The target is nucleoid-associated protein F4038_02990, from the Terrabacteria group.

Target sequence: MFRPARSNKTRGQGVAGAGGFSPDMLRRAQELQTQLAEAQDELKEATVEASVGGGVVSVRLGGDHKLREVTIDPDVVDPDDTEMLQDLILAAVNEAQDRLEEMQQERMSGLTDGLSLPGLQ

Starting nanobody, numbered sequentially along the chain: EVQVVESGGGLVQPGGSLRLSCAASGFSAGFTIDAFGWYRQAPGNQHERVAIIFWDGTIFYPDSVKGRFTISRDNAKNTGYLQMNSLKSEDTAVYYCAAIIRGHGIPDYWGQGTQVTVSS

Predicted complex (target, then binder):
């Protein structure tokens, strides 16, 4: 009188040996992996800029954490006060690192939010 | 014709306060003061910068005065200010204001200095 409620009539023959993944689930996982890898590569190529002292020192910093450019106004190059230039350079580089972190976090958060698929958990 | 004039020095007890002013004048129309700097020199010592403020409000202090000194500027009056609080005997020096003018390079314009004496 008791019959098993086993009614799995949708066994995908193409994935039966691989643990039951559907072709659509595998494709979506591969697309997400590709999109994440492309986003990470784009972040390495992106740059941010920071200026201090109203532009007397500026830096451009890449996603690989390497400086790409430093610009110094001669008006702040004083052999009798080298600490002024040191302070300006430190401030510019630290600001650029903060901006890089903000840019990377914003882009990765936006990408992963848009790629959240309910069926891929 | 370019002048930088300090004022506000004096004698004060330890723990006291003074406010220095630095007025810049004699510039032609269109000049920009990149920075006001305050420097001090005690007898036998080299100049020490104790504060600098740039036209965008960027400020630097050395550790010796950080938390006790506050620099500000009024761009409409071409004037810089140094508020000195919690003064110590080691702050005794002649204080000089310097103005860095955009496009003039390394030669800063310096005042004649104002004496600050902190003694008990």
């Amino acid at each position: 009188m008791f019959r098993p409620a086993r009614s799995n009539k949708t066994r995908g023959q193409g994935v039966a040996g691989a643990g039951g993944f559907s072709p659509d689930m595998l494709r979506r996982a591969q697309e997400l992996q590709t999109q994440l890898a492309e986003a990470q590569d784009e972040l390495k190529e992106a740059t941010v800029e920071a200026s201090v002292g109203g532009g007397v020192v500026s830096v451009r910093l890449g996603g690989d954490h390497k400086l790409r450019e430093v610009t110094i106004d001669p008006d702040v190059v004083d052999p009798d006060d080298t600490e002024m230039l040191q302070d300006l350079i430190l401030a510019a580089v630290n600001e650029a690192q903060d901006r890089l972190e903000e840019m990377q976090q914003e882009r990765m958060s936006g990408l992963t939010d848009g790629l959240s698929l309910p069926g891929l958990q | 014709e370019v002048q930088v004039v300090e004022s506000g020095g004096g004698l004060v007890q330890p723990g006291g306060s003074l406010r220095l002013s630095c007025a810049a004048s004699g510039f032609s129309a269109g000049f920009t003061i990149d920075a006001f700097g305050w420097y001090r020199q005690a007898p036998g010592n080299q100049h020490e910068r104790v504060a600098i403020i740039f036209w965008d409000g960027t400020i630097f202090y050395p550790d010796s005065v950080k938390g006790r000194f506050t620099i500000s500027r009024d761009n409409a009056k071409n004037t810089g200010y140094l508020q000195m609080n919690s003064l110590k005997s080691e702050d005794t020096a002649v204080y000089y204001c310097a103005a860095i003018i955009r496009g003039h390079g390394i030669p800063d314009y310096w005042g004649q200095g104002t004496q600050v004496t902190v003694s008990s």

Every structure and binding change here is a computed prediction, and none has been measured.

The way I see it, D56S is a predicted loss for binding against the starting design. The binder's Asp56, in CDR2, lies against target Gly53 and Gly54 and hydrogen-bonds to their backbone. With serine there is no reliable pose, perhaps because the shorter side chain cannot hold this loop as well.

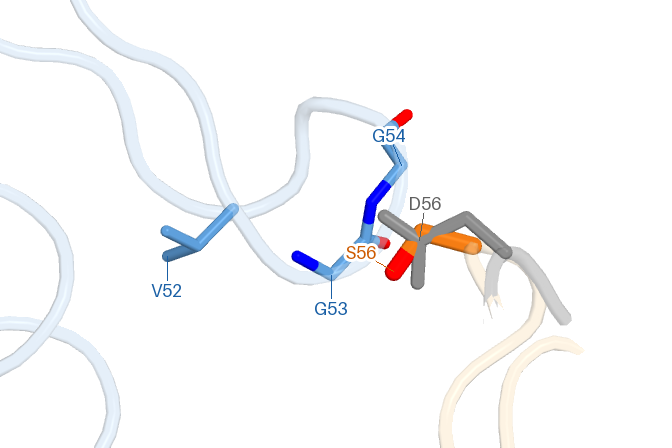
D56S overlaid on the earlier pose, with the old side chain gray, the new one orange, and target Val52, Gly53 and Gly54 blue. The close-ups each come from a single predicted structure, whose polar contacts are dashed; the text follows the consensus of the predictions, so the two can differ.

Scored R102Y. Predicted verdict: loss. Arg102 in CDR3 only grazes target Asp75, yet the tyrosine design cannot be placed with confidence. Losing a positive charge near an acidic loop may matter, but so faint a contact explains little.

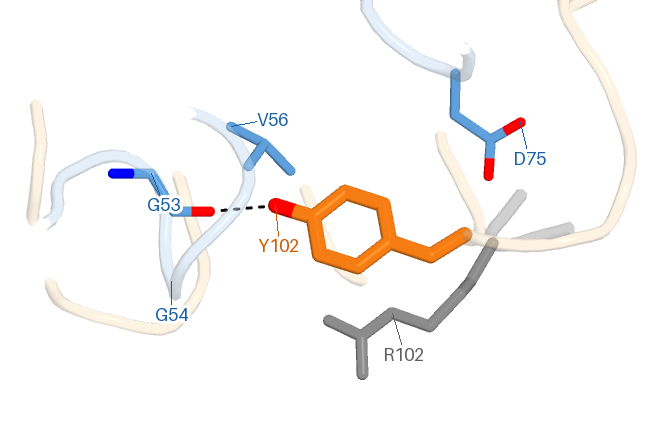
R102Y beside target Gly53, Gly54, Val56 and Asp75.

Here F54G lowers predicted binding. The CDR2 ring of Phe54 nestles among target Gly53, Val56, Val76, Met84 and Leu88. Glycine has no side chain to cover this largely hydrophobic patch, which probably explains why the design finds no convincing pose.

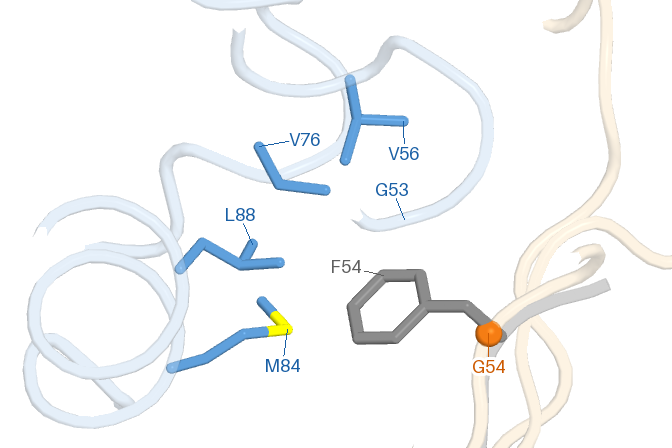
F54G on the earlier pose, with target Val56, Val76, Met84 and Leu88.

As I read the prediction, T58K is a loss for binding. Thr58 in CDR2 just brushes target Gly53, and with lysine the binder's placement becomes uncertain. A long side chain may fit poorly beside that loop.

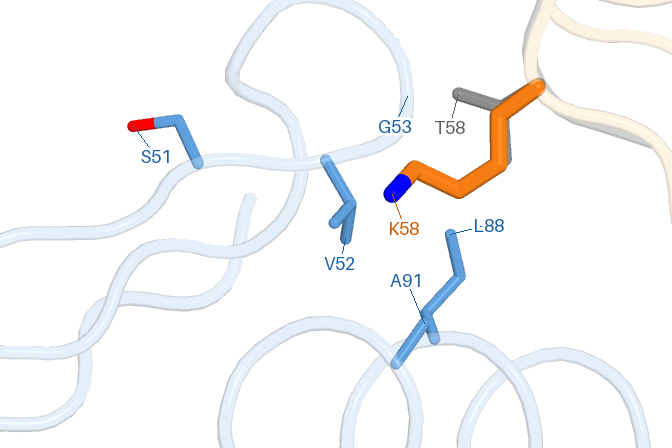
T58K on the earlier pose, near target Val52, Gly53 and Leu88.

Scored T58R. Computed verdict: loss. Arginine replaces the same light touch on target Gly53 and also leaves the pose unresolved. The target's acidity apparently does not make a long, positive side chain welcome everywhere.

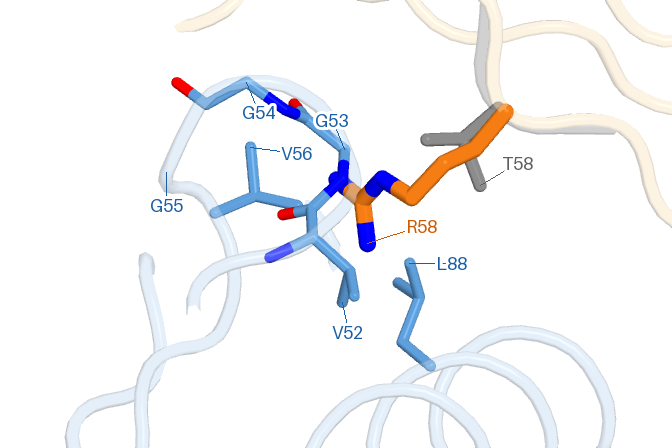
T58R on the earlier pose, near target Gly53, Gly54 and Val56.

Here D34H and R102H together lower expected binding. Asp34 in CDR1 sits near the like charge of target Asp75, which the binder's Arg102 skims. Removing that repulsion ought to help, but no dependable pose emerges, and I cannot separate the effects of the histidines.

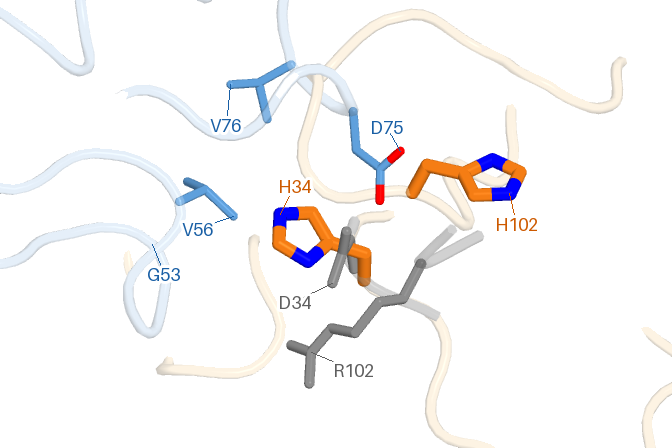
D34H and R102H on the earlier pose, near target Val56 and Asp75.

The way I see it, F60Y is a modelled loss for binding. Phe60 in CDR2 rests against target Asp87 and Leu88. Tyrosine adds only a hydroxyl, which may be costly to bury, though without a trustworthy pose that remains a guess.

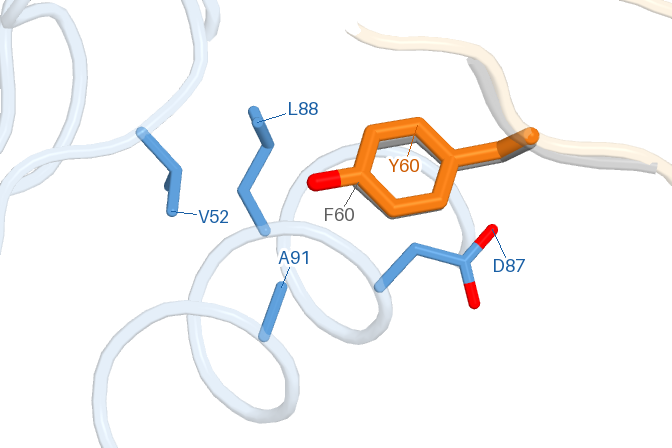
F60Y on the earlier pose, near target Asp87, Leu88 and Ala91.

Scored I100N with R102H. Predicted verdict: loss. In CDR3, Ile100 leans on target Asp75 and Met84, while Arg102 hardly reaches Asp75. The new design has no settled placement. Polar asparagine may be a poor partner for methionine, but either edit could be responsible.

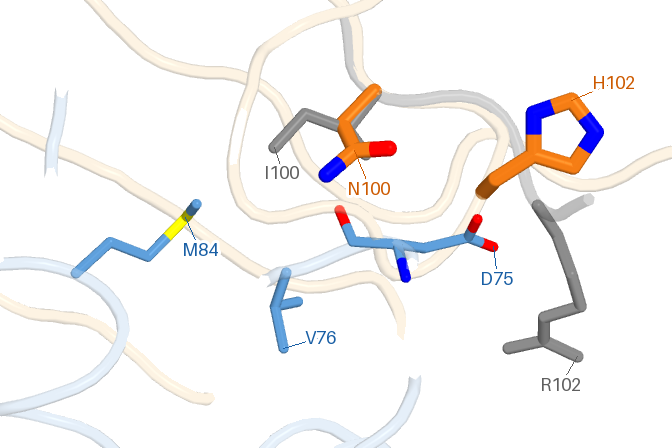
I100N and R102H on the earlier pose, near target Asp75, Val76 and Met84.

Here F60W lowers computed binding, so the starting design remains the running best. The fit of the binder's Phe60 against target Asp87 and Leu88 gives way to an uncertain pose. Tryptophan may be too bulky for this spot on the helix.

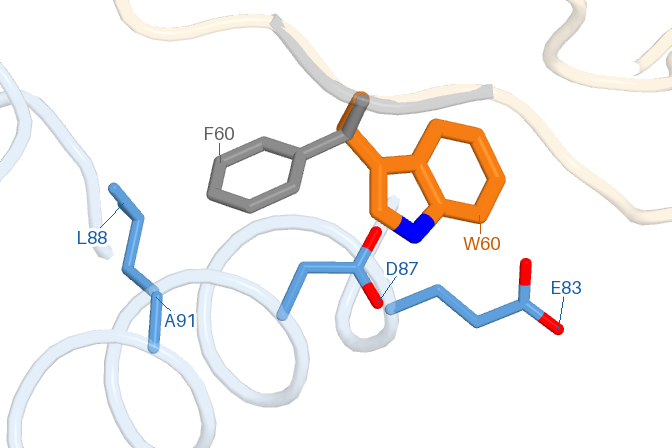
F60W on the earlier pose, near target Glu83, Asp87, Leu88 and Ala91.

To my eye, W55I is a predicted gain for binding, and it carries forward. Trp55 in CDR2 presses on target Gly54, whereas isoleucine only brushes Gly53 and Gly54. These lighter contacts do not explain the gain, although a smaller residue might let its neighbours settle more comfortably.

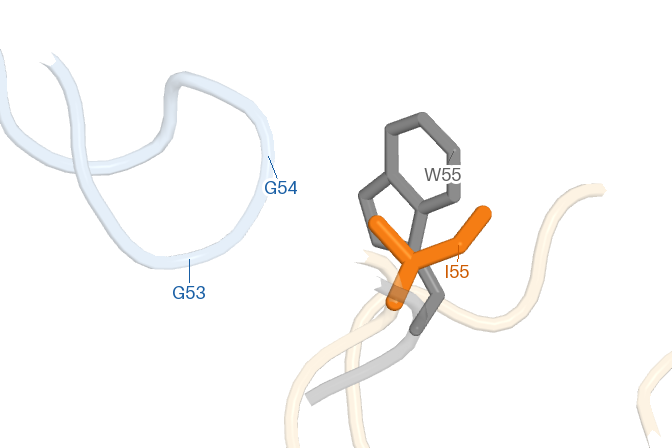
W55I beside target Gly53 and Gly54.

Scored D34L. Modelled verdict: gain, and the edit joins the running best. The binder's Asp34 faces like charges at target Asp73 and Asp75, while leucine fits against Val56 and Asp75. It probably helps by both relieving repulsion and adding hydrophobic contact. Elsewhere, the binder's Ile106 loses contact with target Asp75, and its Asp108 now lies near the negative charge of target Asp78.

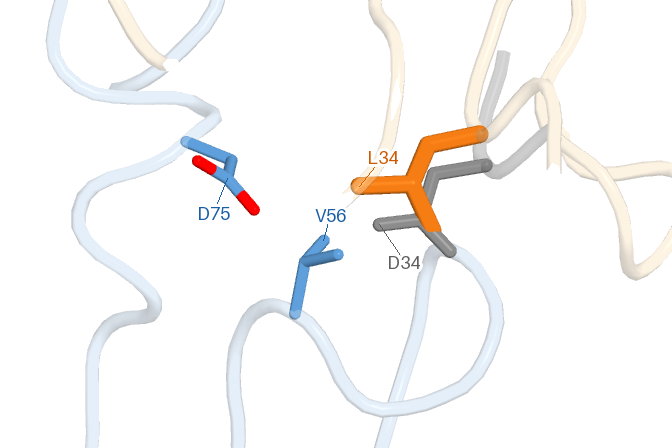
D34L beside target Val56 and Asp75.

Here H104D lowers predicted binding and is dropped. His104 in CDR3 lightly touches target Asp75. With aspartate the binder adopts a different pose, in which the new residue grazes target Gly20, Phe21 and Leu26. An added negative charge plausibly makes the acidic site less attractive.

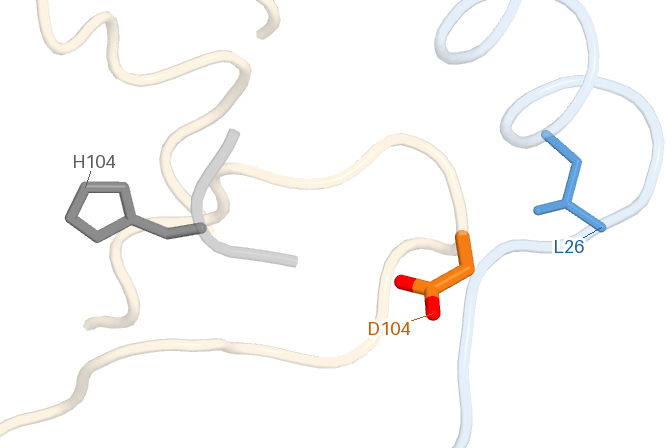
H104D with the old binder laid onto the new pose, near target Leu26.

The way I see it, I106V with D108K is a computed gain for binding, and both CDR3 edits carry forward. Valine keeps isoleucine's contact with target Asp78. Lys108 replaces the like-charge pairing at Asp78 with salt bridges to target Asp78 and Asp81, and lies along Asp81 and Met84. The binder's framework Arg49 gives up its own bridge to Asp81. Charge reversal looks the likelier cause, but neither edit is tested alone.

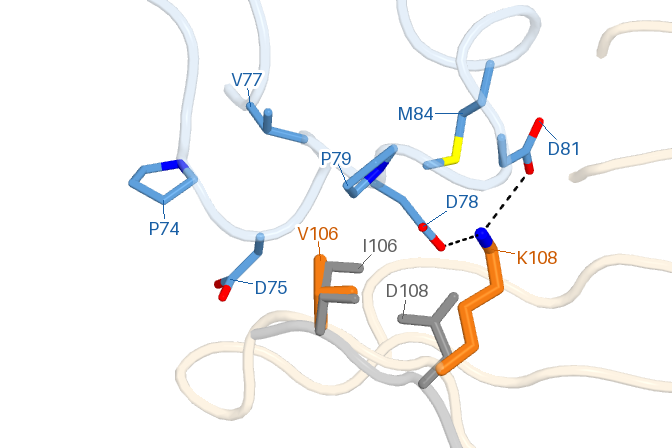
I106V and D108K beside target Asp78, Asp81 and Met84.

Scored F60Y with V106L. Predicted verdict: loss. Tyr60 keeps phenylalanine's contacts with target Asp87, Leu88 and Ala91. Leu106 loses valine's hold on target Asp78 and finds no lasting partner, and the binder's Gly105 loses its backbone hydrogen bond to target Asp75. Leucine may unsettle CDR3, but F60Y also fares worse alone in the starting design, so both could contribute.

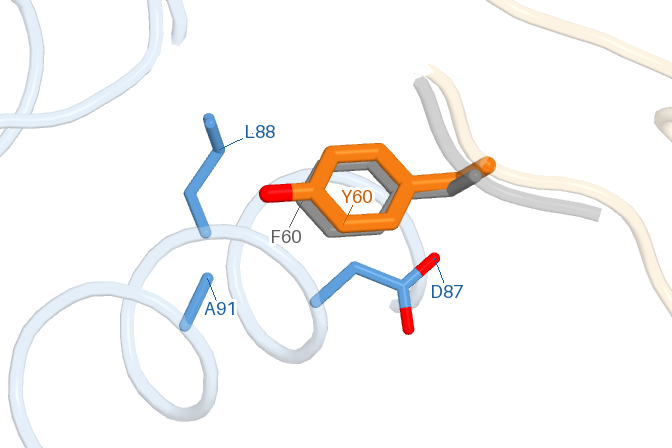
F60Y beside target Asp87, Leu88 and Ala91.

Here I52L with V106A keeps predicted binding about steady, and the running best is unchanged. Leu52 in CDR2 still meets target Met84, and Ala106 still meets target Asp78. The binder's Phe54 picks up target Val76, while its Tyr39 and Lys108 lose packing against Asp81 and Met84, respectively. These small shifts may cancel.

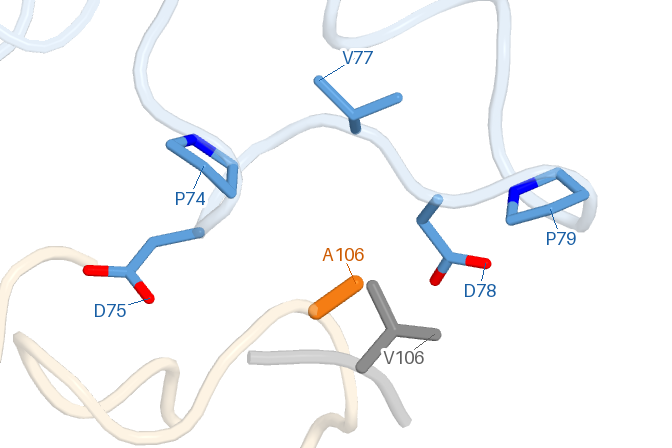
V106A beside target Asp75, Val77 and Asp78.

As I read the prediction, F54E with R102N is a large loss for binding. The binder's Phe54 covers target Gly53, Val56, Met84 and Leu88, while its Arg102 skims Gly54, Asp73 and Asp75. No credible pose remains. I suspect the charge placed on a hydrophobic patch, consistent with F54G, though losing arginine may add to the cost.

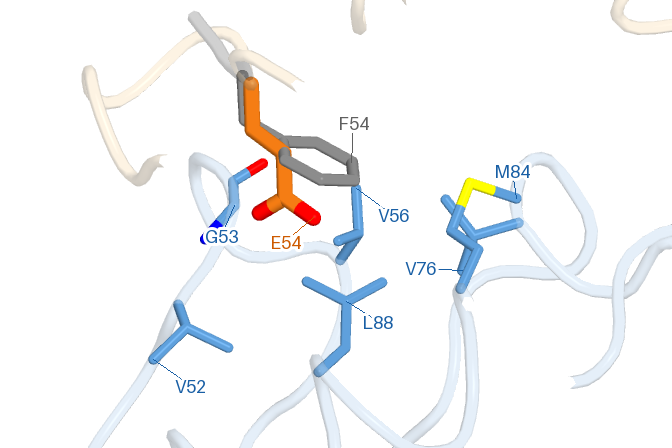
F54E on the earlier pose, with target Gly53, Val56, Met84 and Leu88.

Scored D56N with I101N. Computed verdict: large loss. Asn56 still lies against target Gly53 and Gly54 but keeps only the backbone hydrogen bond to Gly53. In CDR3, Asn101 loses isoleucine's faint touch on target Asp75. The binder's Leu34 and Gly105 also let go of Asp75, and its Phe54 leaves target Val56, although its Arg49 gains contact with target Glu83. The interface seems to loosen broadly, and I cannot assign that to either edit.

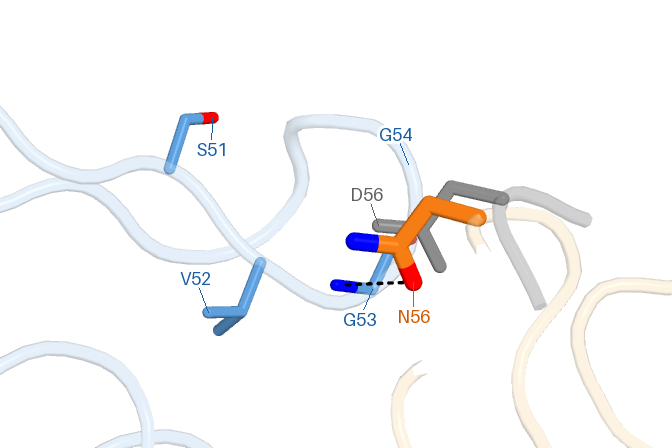
D56N beside target Ser51, Val52, Gly53 and Gly54.

Here T58W with I101D sharply lowers predicted binding. In the running best, Thr58 hydrogen-bonds to the backbone of target Gly53, and tryptophan trades that for contact with Val52 and Ala91. Asp101 makes no stable contact where isoleucine brushes target Asp75. Target Met84 gains the binder's Arg49 as a partner and loses its Lys108. The missing hydrogen bond and the extra acid near an acidic loop are both plausible causes.

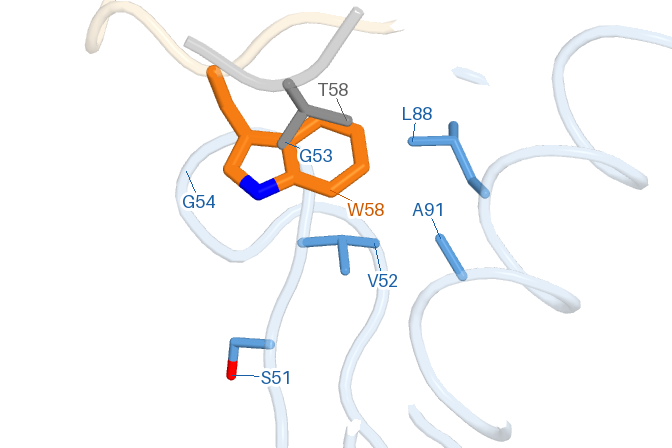
T58W beside target Val52, Gly53 and Ala91.

The best design overall carries D34L, W55I, I106V and D108K. It is predicted to bind far better than the starting design, with moderate confidence in the modelled interface.

Final sequence: EVQVVESGGGLVQPGGSLRLSCAASGFSAGFTILAFGWYRQAPGNQHERVAIIFIDGTIFYPDSVKGRFTISRDNAKNTGYLQMNSLKSEDTAVYYCAAIIRGHGVPKYWGQGTQVTVSS

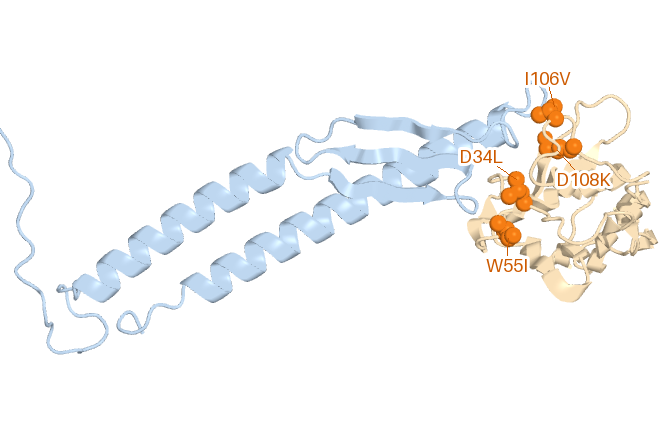
The whole final complex, with the target pale blue, the binder pale orange and the side chains that differ from the start as orange spheres.

The predictions favor a binder that covers the target's hydrophobic patch with nonpolar side chains. The binder's Phe54 spans target Val56, Met84 and Leu88, its Ile52 and Ile100 meet Met84, and its Phe60 rests on the helix at Asp87, Leu88 and Ala91. At the target's Gly53 and Gly54, they favor compact polar partners for the backbone, namely binder Asp56 and Thr58, with isoleucine preferred to tryptophan at position 55.

Along the target's acidic stretch, the predictions favor leucine at binder position 34 and, as a pair, valine at 106 with lysine at 108. The backbones of binder Gly103 and Gly105 hydrogen-bond to target Asp75. From the framework, Tyr39 hydrogen-bonds to target Asp81 and Arg49 forms a salt bridge with Asp87.

They disfavor acidic binder residues facing the acidic loop, removal of the ring at 54, larger rings at 60, long or bulky side chains at 58, and the tested replacements of Asp56 and Arg102. Where those preferences rest on paired edits, they are less certain.